Biochemist: The target is a UPF0175 family protein from Cyanobacteriota, possibly a single domain of it: MSVIISDEILQAAQISESELKREIAILLFQQKKLDLRKARELAGLPLIEFQRELAHRGIAIYEDVTSFQTEVENLKAWGDL

The starting antibody Fv is: VH: EVQLQQSGAELVRPGALVKLSCKASGFSITKHSIHWVKQRPEQGLELIGWINAKGGIIIYDPKFQDKASITADTSSNTAYLQLSSLTSEDTAVYYCARGKNQYLDYWGQGTTLTVSS VL: DIKMTQSPSSMSASLGESVTITCKASRDIYKDLSWYQQKPWKSPKTLIYYANYLADGVPSRFSGSGSGQDYSLTISSLESDDTATYYCLQTSDLPLTFGSGTKLELK

Computed backbone of the complex, before any changes:
Amino acid sequence: MSVIISDEILQAAQISESELKREIAILLFQQKKLDLRKARELAGLPLIEFQRELAHRGIAIYEDVTSFQTEVENLKAWGDL
Amino acid sequence: EVQLQQSGAELVRPGALVKLSCKASGFSITKHSIHWVKQRPEQGLELIGWINAKGGIIIYDPKFQDKASITADTSSNTAYLQLSSLTSEDTAVYYCARGKNQYLDYWGQGTTLTVSS
Amino acid sequence: DIKMTQSPSSMSASLGESVTITCKASRDIYKDLSWYQQKPWKSPKTLIYYANYLADGVPSRFSGSGSGQDYSLTISSLESDDTATYYCLQTSDLPLTFGSGTKLELK
Repeated sequence: MSVIISDEILQAAQISESELKREIAILLFQQKKLDLRKARELAGLPLIEFQRELAHRGIAIYEDVTSFQTEVENLKAWGDL
Repeated sequence: EVQLQQSGAELVRPGALVKLSCKASGFSITKHSIHWVKQRPEQGLELIGWINAKGGIIIYDPKFQDKASITADTSSNTAYLQLSSLTSEDTAVYYCARGKNQYLDYWGQGTTLTVSS
Repeated sequence: DIKMTQSPSSMSASLGESVTITCKASRDIYKDLSWYQQKPWKSPKTLIYYANYLADGVPSRFSGSGSGQDYSLTISSLESDDTATYYCLQTSDLPLTFGSGTKLELK
């Protein structure tokens, strides 16, 4: 089952599809309805950029410790941290 | 400009040991991982493993754990792939690549290893 | 281990056509997928990262899409220079795994 938002509504709100997905992803993550991996997937952002968006909004990540630890270990292994 | 310069072609006998090098320029190997990829003639790509020199993290694909040894020398900005107990199955081109944000963004030119009796 | 099923294994197409290559993961890889082009006798070149972002210097006729387990690479307006083998790579979980490759030949 999918949710469809028309181009008319997107134009009226002056928001791109990607910006809307990002806002929805952050909302669902903050409400604990998506874990970090699934939220960043919906947002279309890698961990570093998604974390920056959360930090910019003052949203703490520590409540989703398991998903966050997995992503942090991946970044460390790649040399990104 | 980011570059990965690999060592020259090697012709070796079965049972021998070889050490291949990958010298980085334009970035520090303490800031990005270096990955090693194997490609046998007319075959696909296989990841061998990688090294994050900053954290001392070395990851191997289990298929290569007893075959490969990955190291780095940060003073020369060079990563190394050592292959032991060589057989004809090790005849391949070996690439190094820079890891960034969970993808490989720059590739070396490859080193051809031929193992022949 | 995450299995990457890449298809087709080979294909032929004419100049100016569009082609689509797919990679299916055995489980969710959260868009941690990249695409590489390897021309004959050359090292691979990075085309796409995070499923749909173009790498620097890659023409816009290359595009990536997908999420979850299903990903695709589309090459529009094929040029002779596009003769190559294309590989996907998942980087979601260890061990990291490449697709088996798709050999594209221009008629």

Where do they meet?

Structural biologist: The heavy chain and light CDR3 surround target Trp78. The light chain also covers the target's charged Arg37, Lys38, Arg40 and Glu41, and its Gly44 to Pro46 loop. Numbering runs sequentially along each chain. Every structure and outcome here is computed, not measured.

Biochemist: The first mutant combines heavy Asn52Asp and Tyr103Arg. Asn52 hydrogen-bonds to the target's Lys76 backbone and rests on Gly79, while Tyr103 grazes Trp78. Should these go into affinity maturation?

Structural biologist: No, they are predicted to weaken binding, so the start remains the working design. The mutant has no reliable placement. Aspartate cannot normally donate a hydrogen bond as asparagine does, which may contribute.

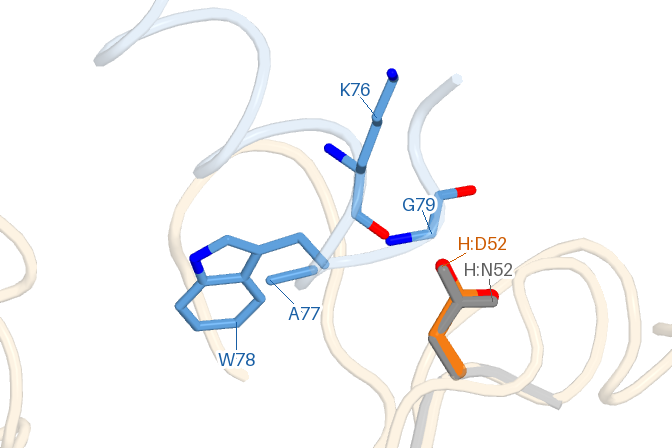
Heavy Asn52Asp, overlaid on the earlier pose near target Lys76 to Gly79, with the old side chain gray, the new one orange and target residues blue. The close-ups each come from a single predicted structure, whose polar contacts are dashed; the text goes by what most predictions agree on, which may be fewer bonds.

Biochemist: Heavy His35 lies against target Trp78, light Lys31 against Glu41, and light Tyr53 bonds to the Gly44 backbone. Do heavy His35Leu with light Lys31Arg and Tyr53Ser improve affinity?

Structural biologist: No, predicted affinity drops. The pose is uncertain, and I can't separate the three effects.

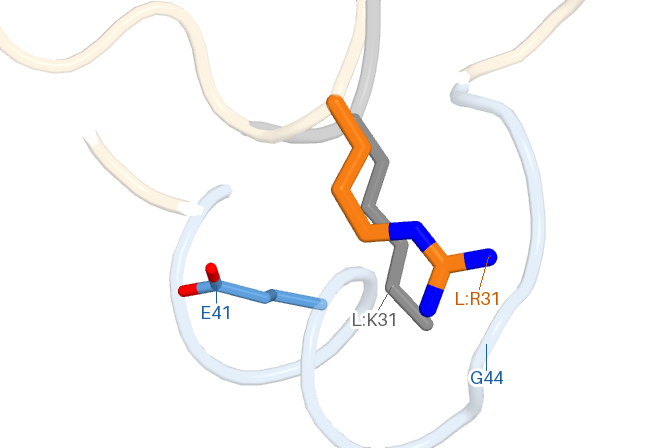
Light Lys31Arg beside target Glu41 and Gly44.

Biochemist: Light Tyr30 covers target Arg37 and Lys38, its backbone bonding to Arg40, and light Ser92 bonds to Arg37. What is the impact of replacing both, as Tyr30Met and Ser92Asn, alongside heavy Tyr103Arg near Trp78?

Structural biologist: Negative, most likely, with no dependable pose. An aromatic ring makes a good platform for long basic side chains, and methionine may be a poor stand-in.

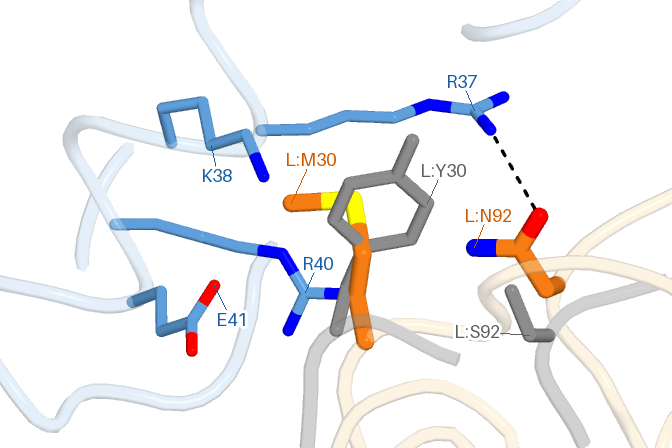
Light Tyr30Met and Ser92Asn near target Arg37, Lys38, Arg40 and Glu41.

Biochemist: Is light Tyr53Arg, at the residue bonded to target Gly44, worth including alone?

Structural biologist: It's optional, as predicted binding is about the same, and the working design stays. Arginine keeps that bond, touches Pro46 and forms a salt bridge with Glu49. The contacts don't explain why this brings no gain.

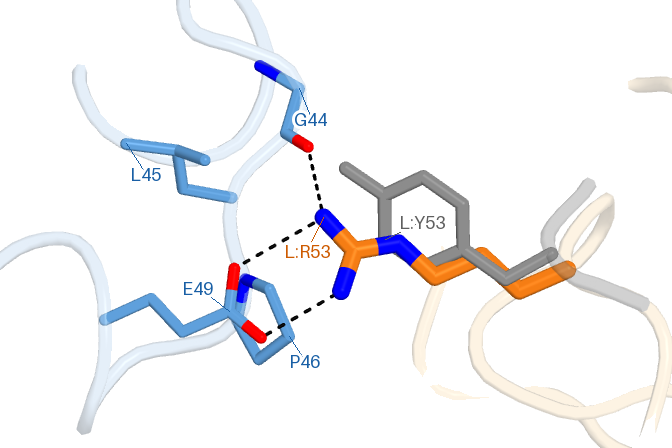
Light Tyr53Arg with target Gly44, Leu45, Pro46 and Glu49.

Biochemist: Heavy Gly55 has no steady contact, heavy Tyr103 skims target Trp78, and light Tyr50 sits on Pro46. Does affinity rise with heavy Gly55Arg and Tyr103Ser plus light Tyr50Phe?

Structural biologist: Yes, predicted affinity improves, and this becomes the working design. Arg55 bonds to the target's Leu81 backbone and lies along Lys76 despite their like charges. The Ser103 backbone bonds to Trp78, and Phe50 covers both Leu45 and Pro46, a greasy patch that plausibly suits it. Heavy Gln102 gains contacts with Leu75 and Asp80, though heavy Ser33 loses its backbone-to-backbone bond with Trp78 and heavy Ile57 leaves Lys76. No single substitution can take the credit.

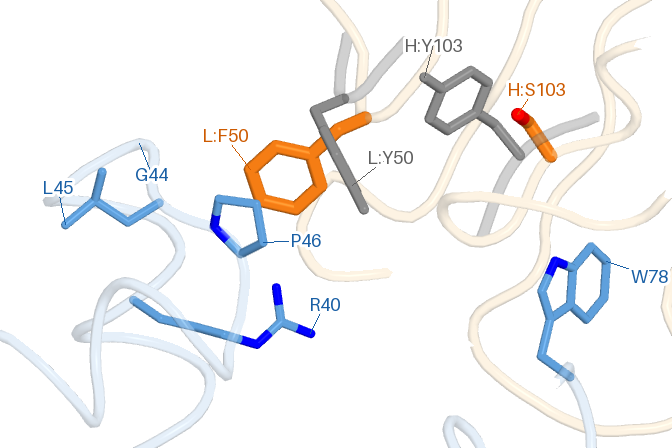
Light Tyr50Phe and heavy Tyr103Ser with target Arg40, Gly44 to Pro46, and Trp78.

Biochemist: Heavy His35 presses on target Trp78, which heavy Gly99 only brushes. How do His35Leu and Gly99Leu affect binding?

Structural biologist: Negatively, by the prediction. Leu99 reaches Trp78, but Leu35 makes no steady contact and heavy Leu104 loses its hold. The extra bulk seems to displace existing packing.

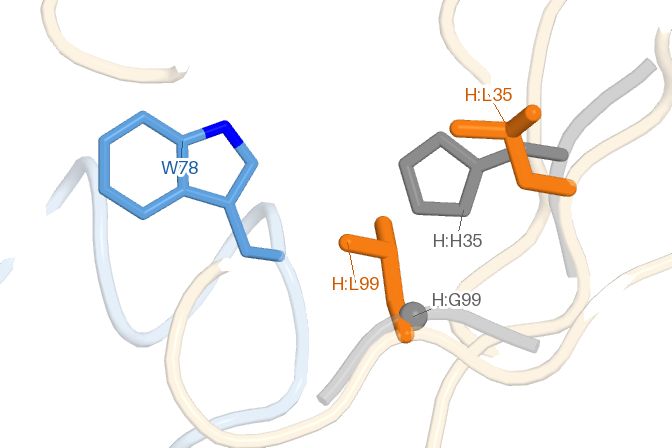
Heavy Gly99Leu and His35Leu around target Trp78.

Biochemist: Should we take forward heavy Gly99Asp with light Thr91Leu? Thr91 also lines the Trp78 pocket.

Structural biologist: No, they seem to undermine binding severely, leaving the pose unresolved. A buried charge or crowding around the indole could be responsible.

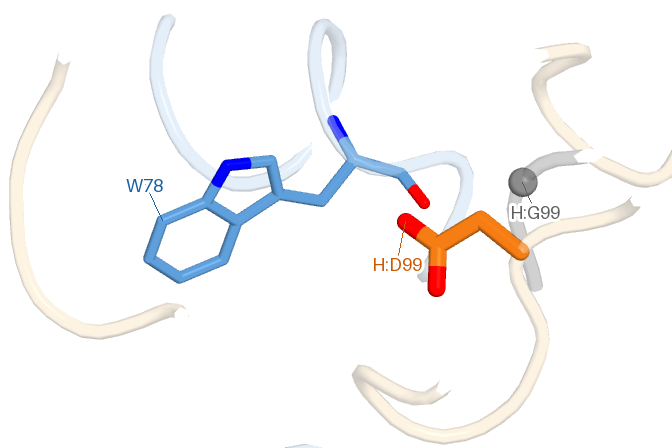
Heavy Gly99Asp next to target Trp78.

Biochemist: The backbone of heavy Ser103 bonds to target Trp78. Does Ser103Gln improve affinity?

Structural biologist: No, computed affinity falls. Glutamine loses the bond and only skims Trp78, as tyrosine does. I infer that a small side chain lets this loop's backbone come closer.

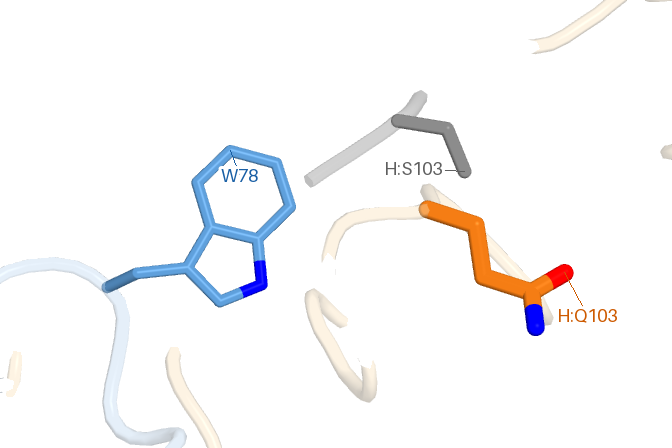
Heavy Ser103Gln beside target Trp78.

Biochemist: Heavy Lys100 lightly touches target Trp78 and Asp80, light Phe50 covers Leu45 and Pro46, and light Asp93 now just brushes Arg37. What comes of heavy Lys100Tyr with light Phe50Glu and Asp93Val?

Structural biologist: A large predicted loss, without a trustworthy pose. Glutamate against a nonpolar patch is one suspect, but the other two also remove charges near oppositely charged target residues.

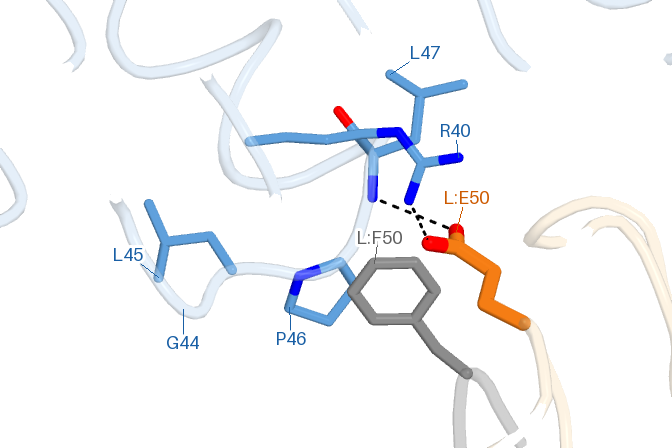
Light Phe50Glu with target Arg40 and Gly44 to Leu47.

Biochemist: Heavy Lys31 grazes target Gly79, and light Lys31 rests on Glu41. Do heavy Lys31Ser and light Lys31Arg belong in the maturation round?

Structural biologist: Yes, they seem to boost binding, and both enter the working design. Their own contacts are unchanged, so the benefit may be indirect: heavy Ser33 regains its backbone-to-backbone bond with Trp78, and light Tyr53 settles onto Pro46.

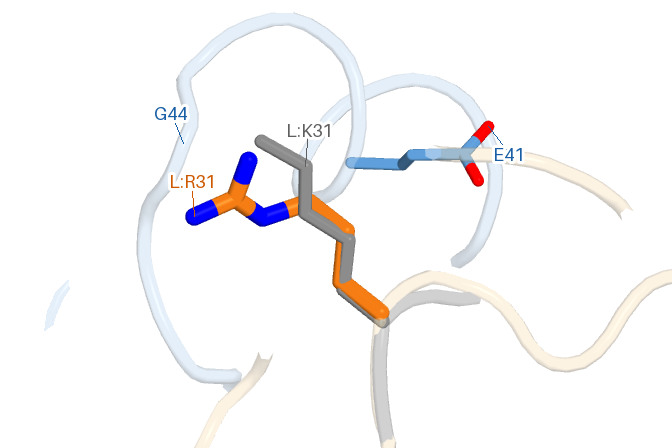
Light Lys31Arg against target Glu41 and Gly44.

Biochemist: Light Phe50 now spans target Gly44 to Pro46, and heavy Gly99 still skims Trp78. Is affinity higher with heavy Gly99Leu and light Phe50Asn?

Structural biologist: No, it is predicted to drop. Asn50 keeps only a faint touch on Pro46. Leu99, heavy Trp50 and light Leu94 gain contact with Trp78, but heavy His35 and Leu104 lose theirs, and that Ser33 bond goes. A rearranged pocket and an uncovered loop could both be costly.

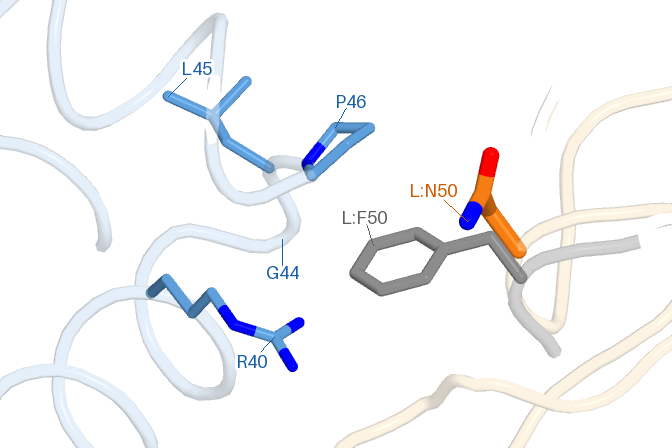
Light Phe50Asn near target Arg40 and Gly44 to Pro46.

Biochemist: Light Tyr53 now touches target Pro46 and bonds to Glu49 and the Gly44 backbone. What does Tyr53Arg do in this setting?

Structural biologist: The predicted effect is positive, and it joins the working design. Arginine gives up the Gly44 bond, keeps Pro46 and forms a salt bridge with Glu49. Charge pairing may help, but the same bridge brings no gain in the starting design, so its value seems to depend on the surroundings.

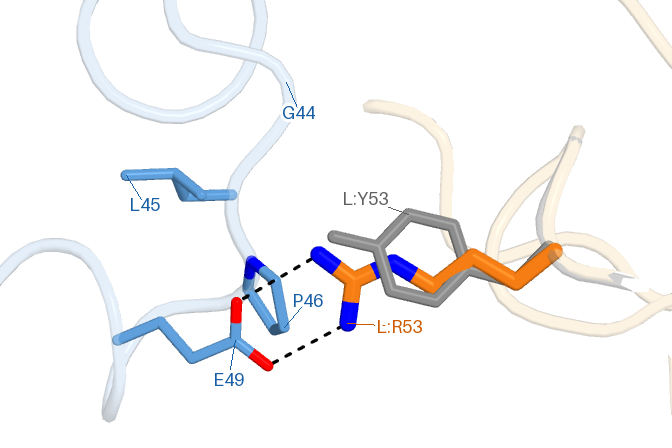
Light Tyr53Arg with target Glu49 and the Gly44 to Pro46 loop.

Biochemist: Heavy Asn52 bonds to target Lys76, light Tyr30 covers Arg37 and Lys38, and light Ser92 bonds to Arg37. Should we adopt heavy Asn52Asp with light Tyr30Gly and Ser92Asn?

Structural biologist: No, predicted binding is far weaker, and no clear arrangement emerges. Glycine removes the aromatic platform entirely, though all three may contribute.

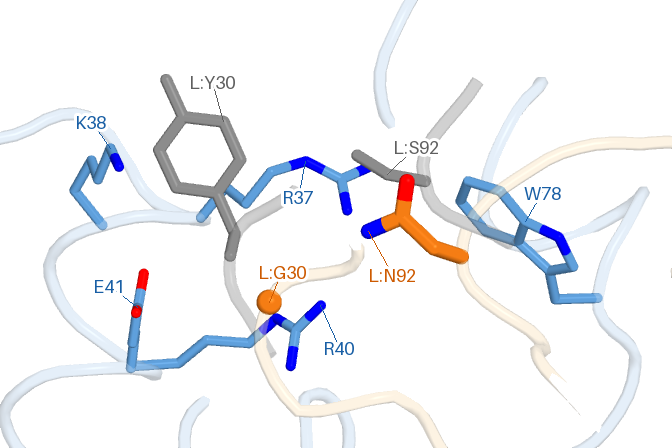
Light Tyr30Gly and Ser92Asn with target Arg37, Lys38, Arg40, Glu41 and Trp78.

Biochemist: Light Arg53 contacts target Pro46 and Glu49, and light Ser92 has its Arg37 bond. Do Arg53Trp and Ser92Gln raise affinity?

Structural biologist: No, modelled affinity declines. Gln92 still bonds to Arg37 and Trp53 still meets Pro46, so the missing Glu49 salt bridge is the likelier cause.

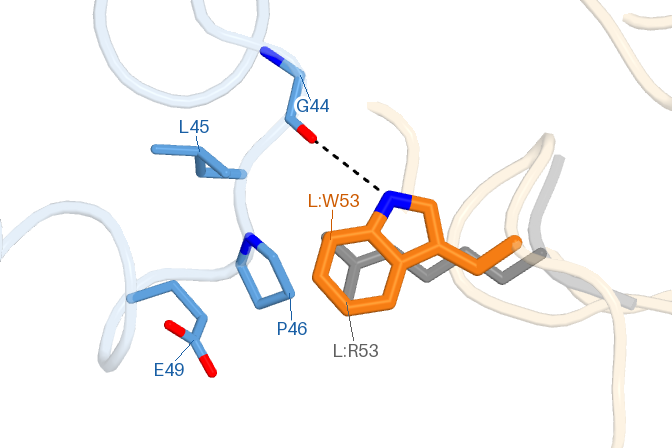
Light Arg53Trp near target Gly44, Leu45, Pro46 and Glu49.

Biochemist: What about heavy Gly99Ser, beside target Trp78, with light Tyr30Ser and Ser92Phe, both at residues touching Arg37?

Structural biologist: Strongly negative, most likely. The placement is too uncertain to read, but a ring at light 92 apparently doesn't rescue this combination.

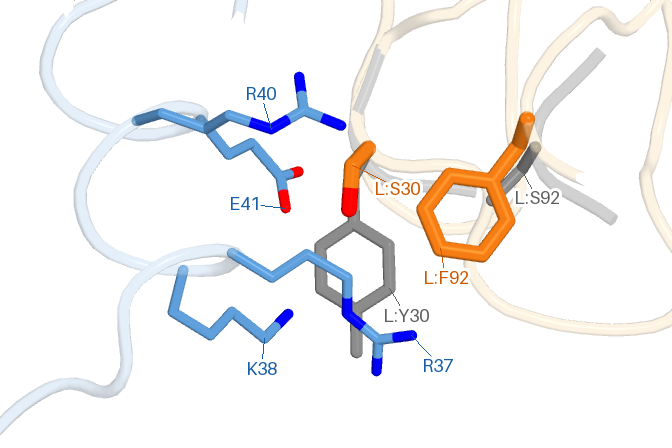
Light Tyr30Ser and Ser92Phe by target Arg37, Lys38, Arg40 and Glu41.

Biochemist: Heavy Lys100 brushes target Trp78 and Asp80, light Tyr30 lies on Arg37 and Lys38, and light Arg31 on Glu41 and Gly44. Would you include heavy Lys100Ile with light Tyr30Asp and Arg31Asn?

Structural biologist: No, they seem to damage binding badly, and the pose is unreliable. Aspartate might complement the basic patch, but it offers little packing surface, and two positive charges near target acids disappear too.

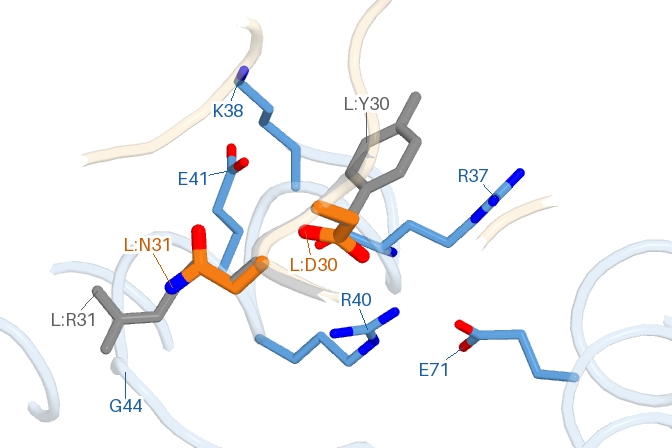
Light Tyr30Asp and Arg31Asn, overlaid on the earlier pose, with target Arg37, Lys38, Arg40, Glu41, Gly44 and Glu71.

Biochemist: Heavy Leu104 sits against target Trp78. Does Leu104Val improve affinity when paired with light Tyr30Asp at the basic patch?

Structural biologist: No, predicted affinity falls steeply, with no settled pose. Shorter side chains may loosen both regions at once.

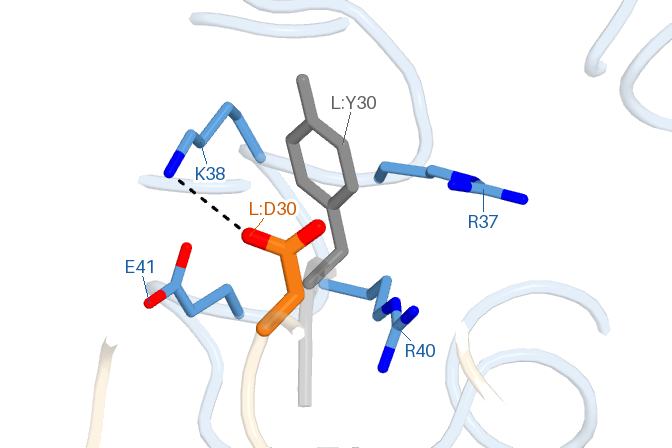
Light Tyr30Asp facing target Arg37, Lys38, Arg40 and Glu41.

Biochemist: Heavy Ser33 nestles against target Trp78 and bonds twice to its backbone. Heavy Arg55 contacts Lys76 and Leu81. What is the impact of Ser33Thr and Arg55Ser?

Structural biologist: Negative, the prediction suggests. Thr33 still touches Trp78 but loses both bonds, while Ser55 loses Leu81 and hardly reaches Lys76. Light Arg53 picks up a Gly44 backbone bond, apparently too little to compensate.

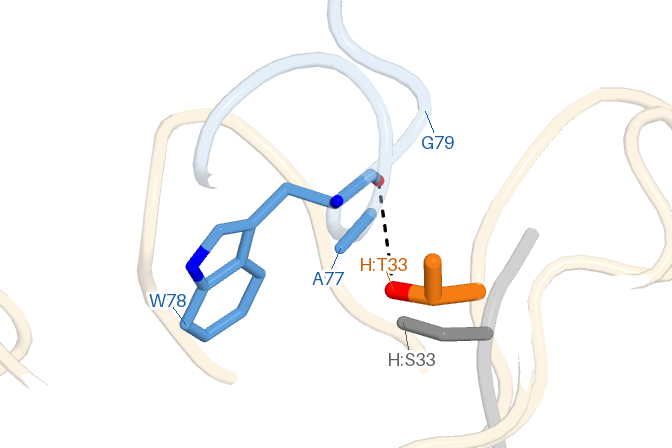
Heavy Ser33Thr beside target Ala77, Trp78 and Gly79.

Biochemist: Which design comes out best overall?

Structural biologist: The one carrying heavy Lys31Ser, Gly55Arg and Tyr103Ser with light Lys31Arg, Tyr50Phe and Tyr53Arg. It is predicted to bind far better than the start, with moderate confidence in its interface: VH: EVQLQQSGAELVRPGALVKLSCKASGFSITSHSIHWVKQRPEQGLELIGWINAKRGIIIYDPKFQDKASITADTSSNTAYLQLSSLTSEDTAVYYCARGKNQSLDYWGQGTTLTVSS VL: DIKMTQSPSSMSASLGESVTITCKASRDIYRDLSWYQQKPWKSPKTLIYFANRLADGVPSRFSGSGSGQDYSLTISSLESDDTATYYCLQTSDLPLTFGSGTKLELK

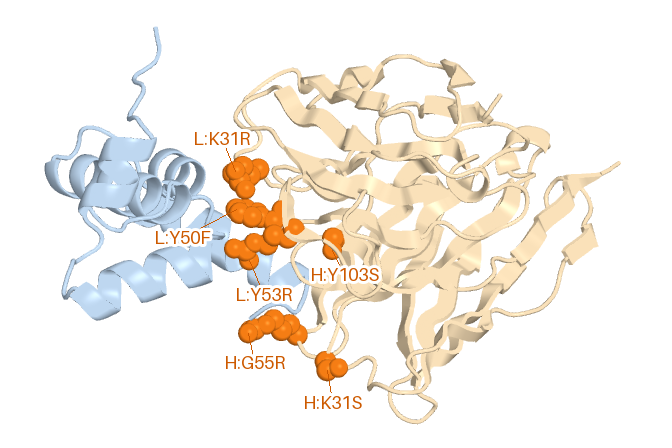
The final complex, with the target pale blue, the binder pale orange and the side chains that differ from the start as orange spheres.

Biochemist: So what does this target want from a binder?

Structural biologist: The predictions favor a snug pocket for target Trp78, lined by heavy Ser33, His35, Gln102 and Leu104 and light Thr91 and Leu96, with glycine at heavy 99 and a small residue at heavy 103. They favor hydrogen bonds to the nearby target backbone from heavy Ser33, Trp50, Asn52 and Arg55.

On the light chain, they favor Tyr30 over target Arg37 and Lys38, with Asp28, Asp32 and Ser92 as polar partners for that basic patch. Phe50 suits the nonpolar Leu45 and Pro46, while Arg31 and Arg53 face Glu41 and Glu49.

They argue against crowding or charging the Trp78 pocket, making light 50 polar, or removing the ring at light 30, although those warnings all rest on mutants with several substitutions.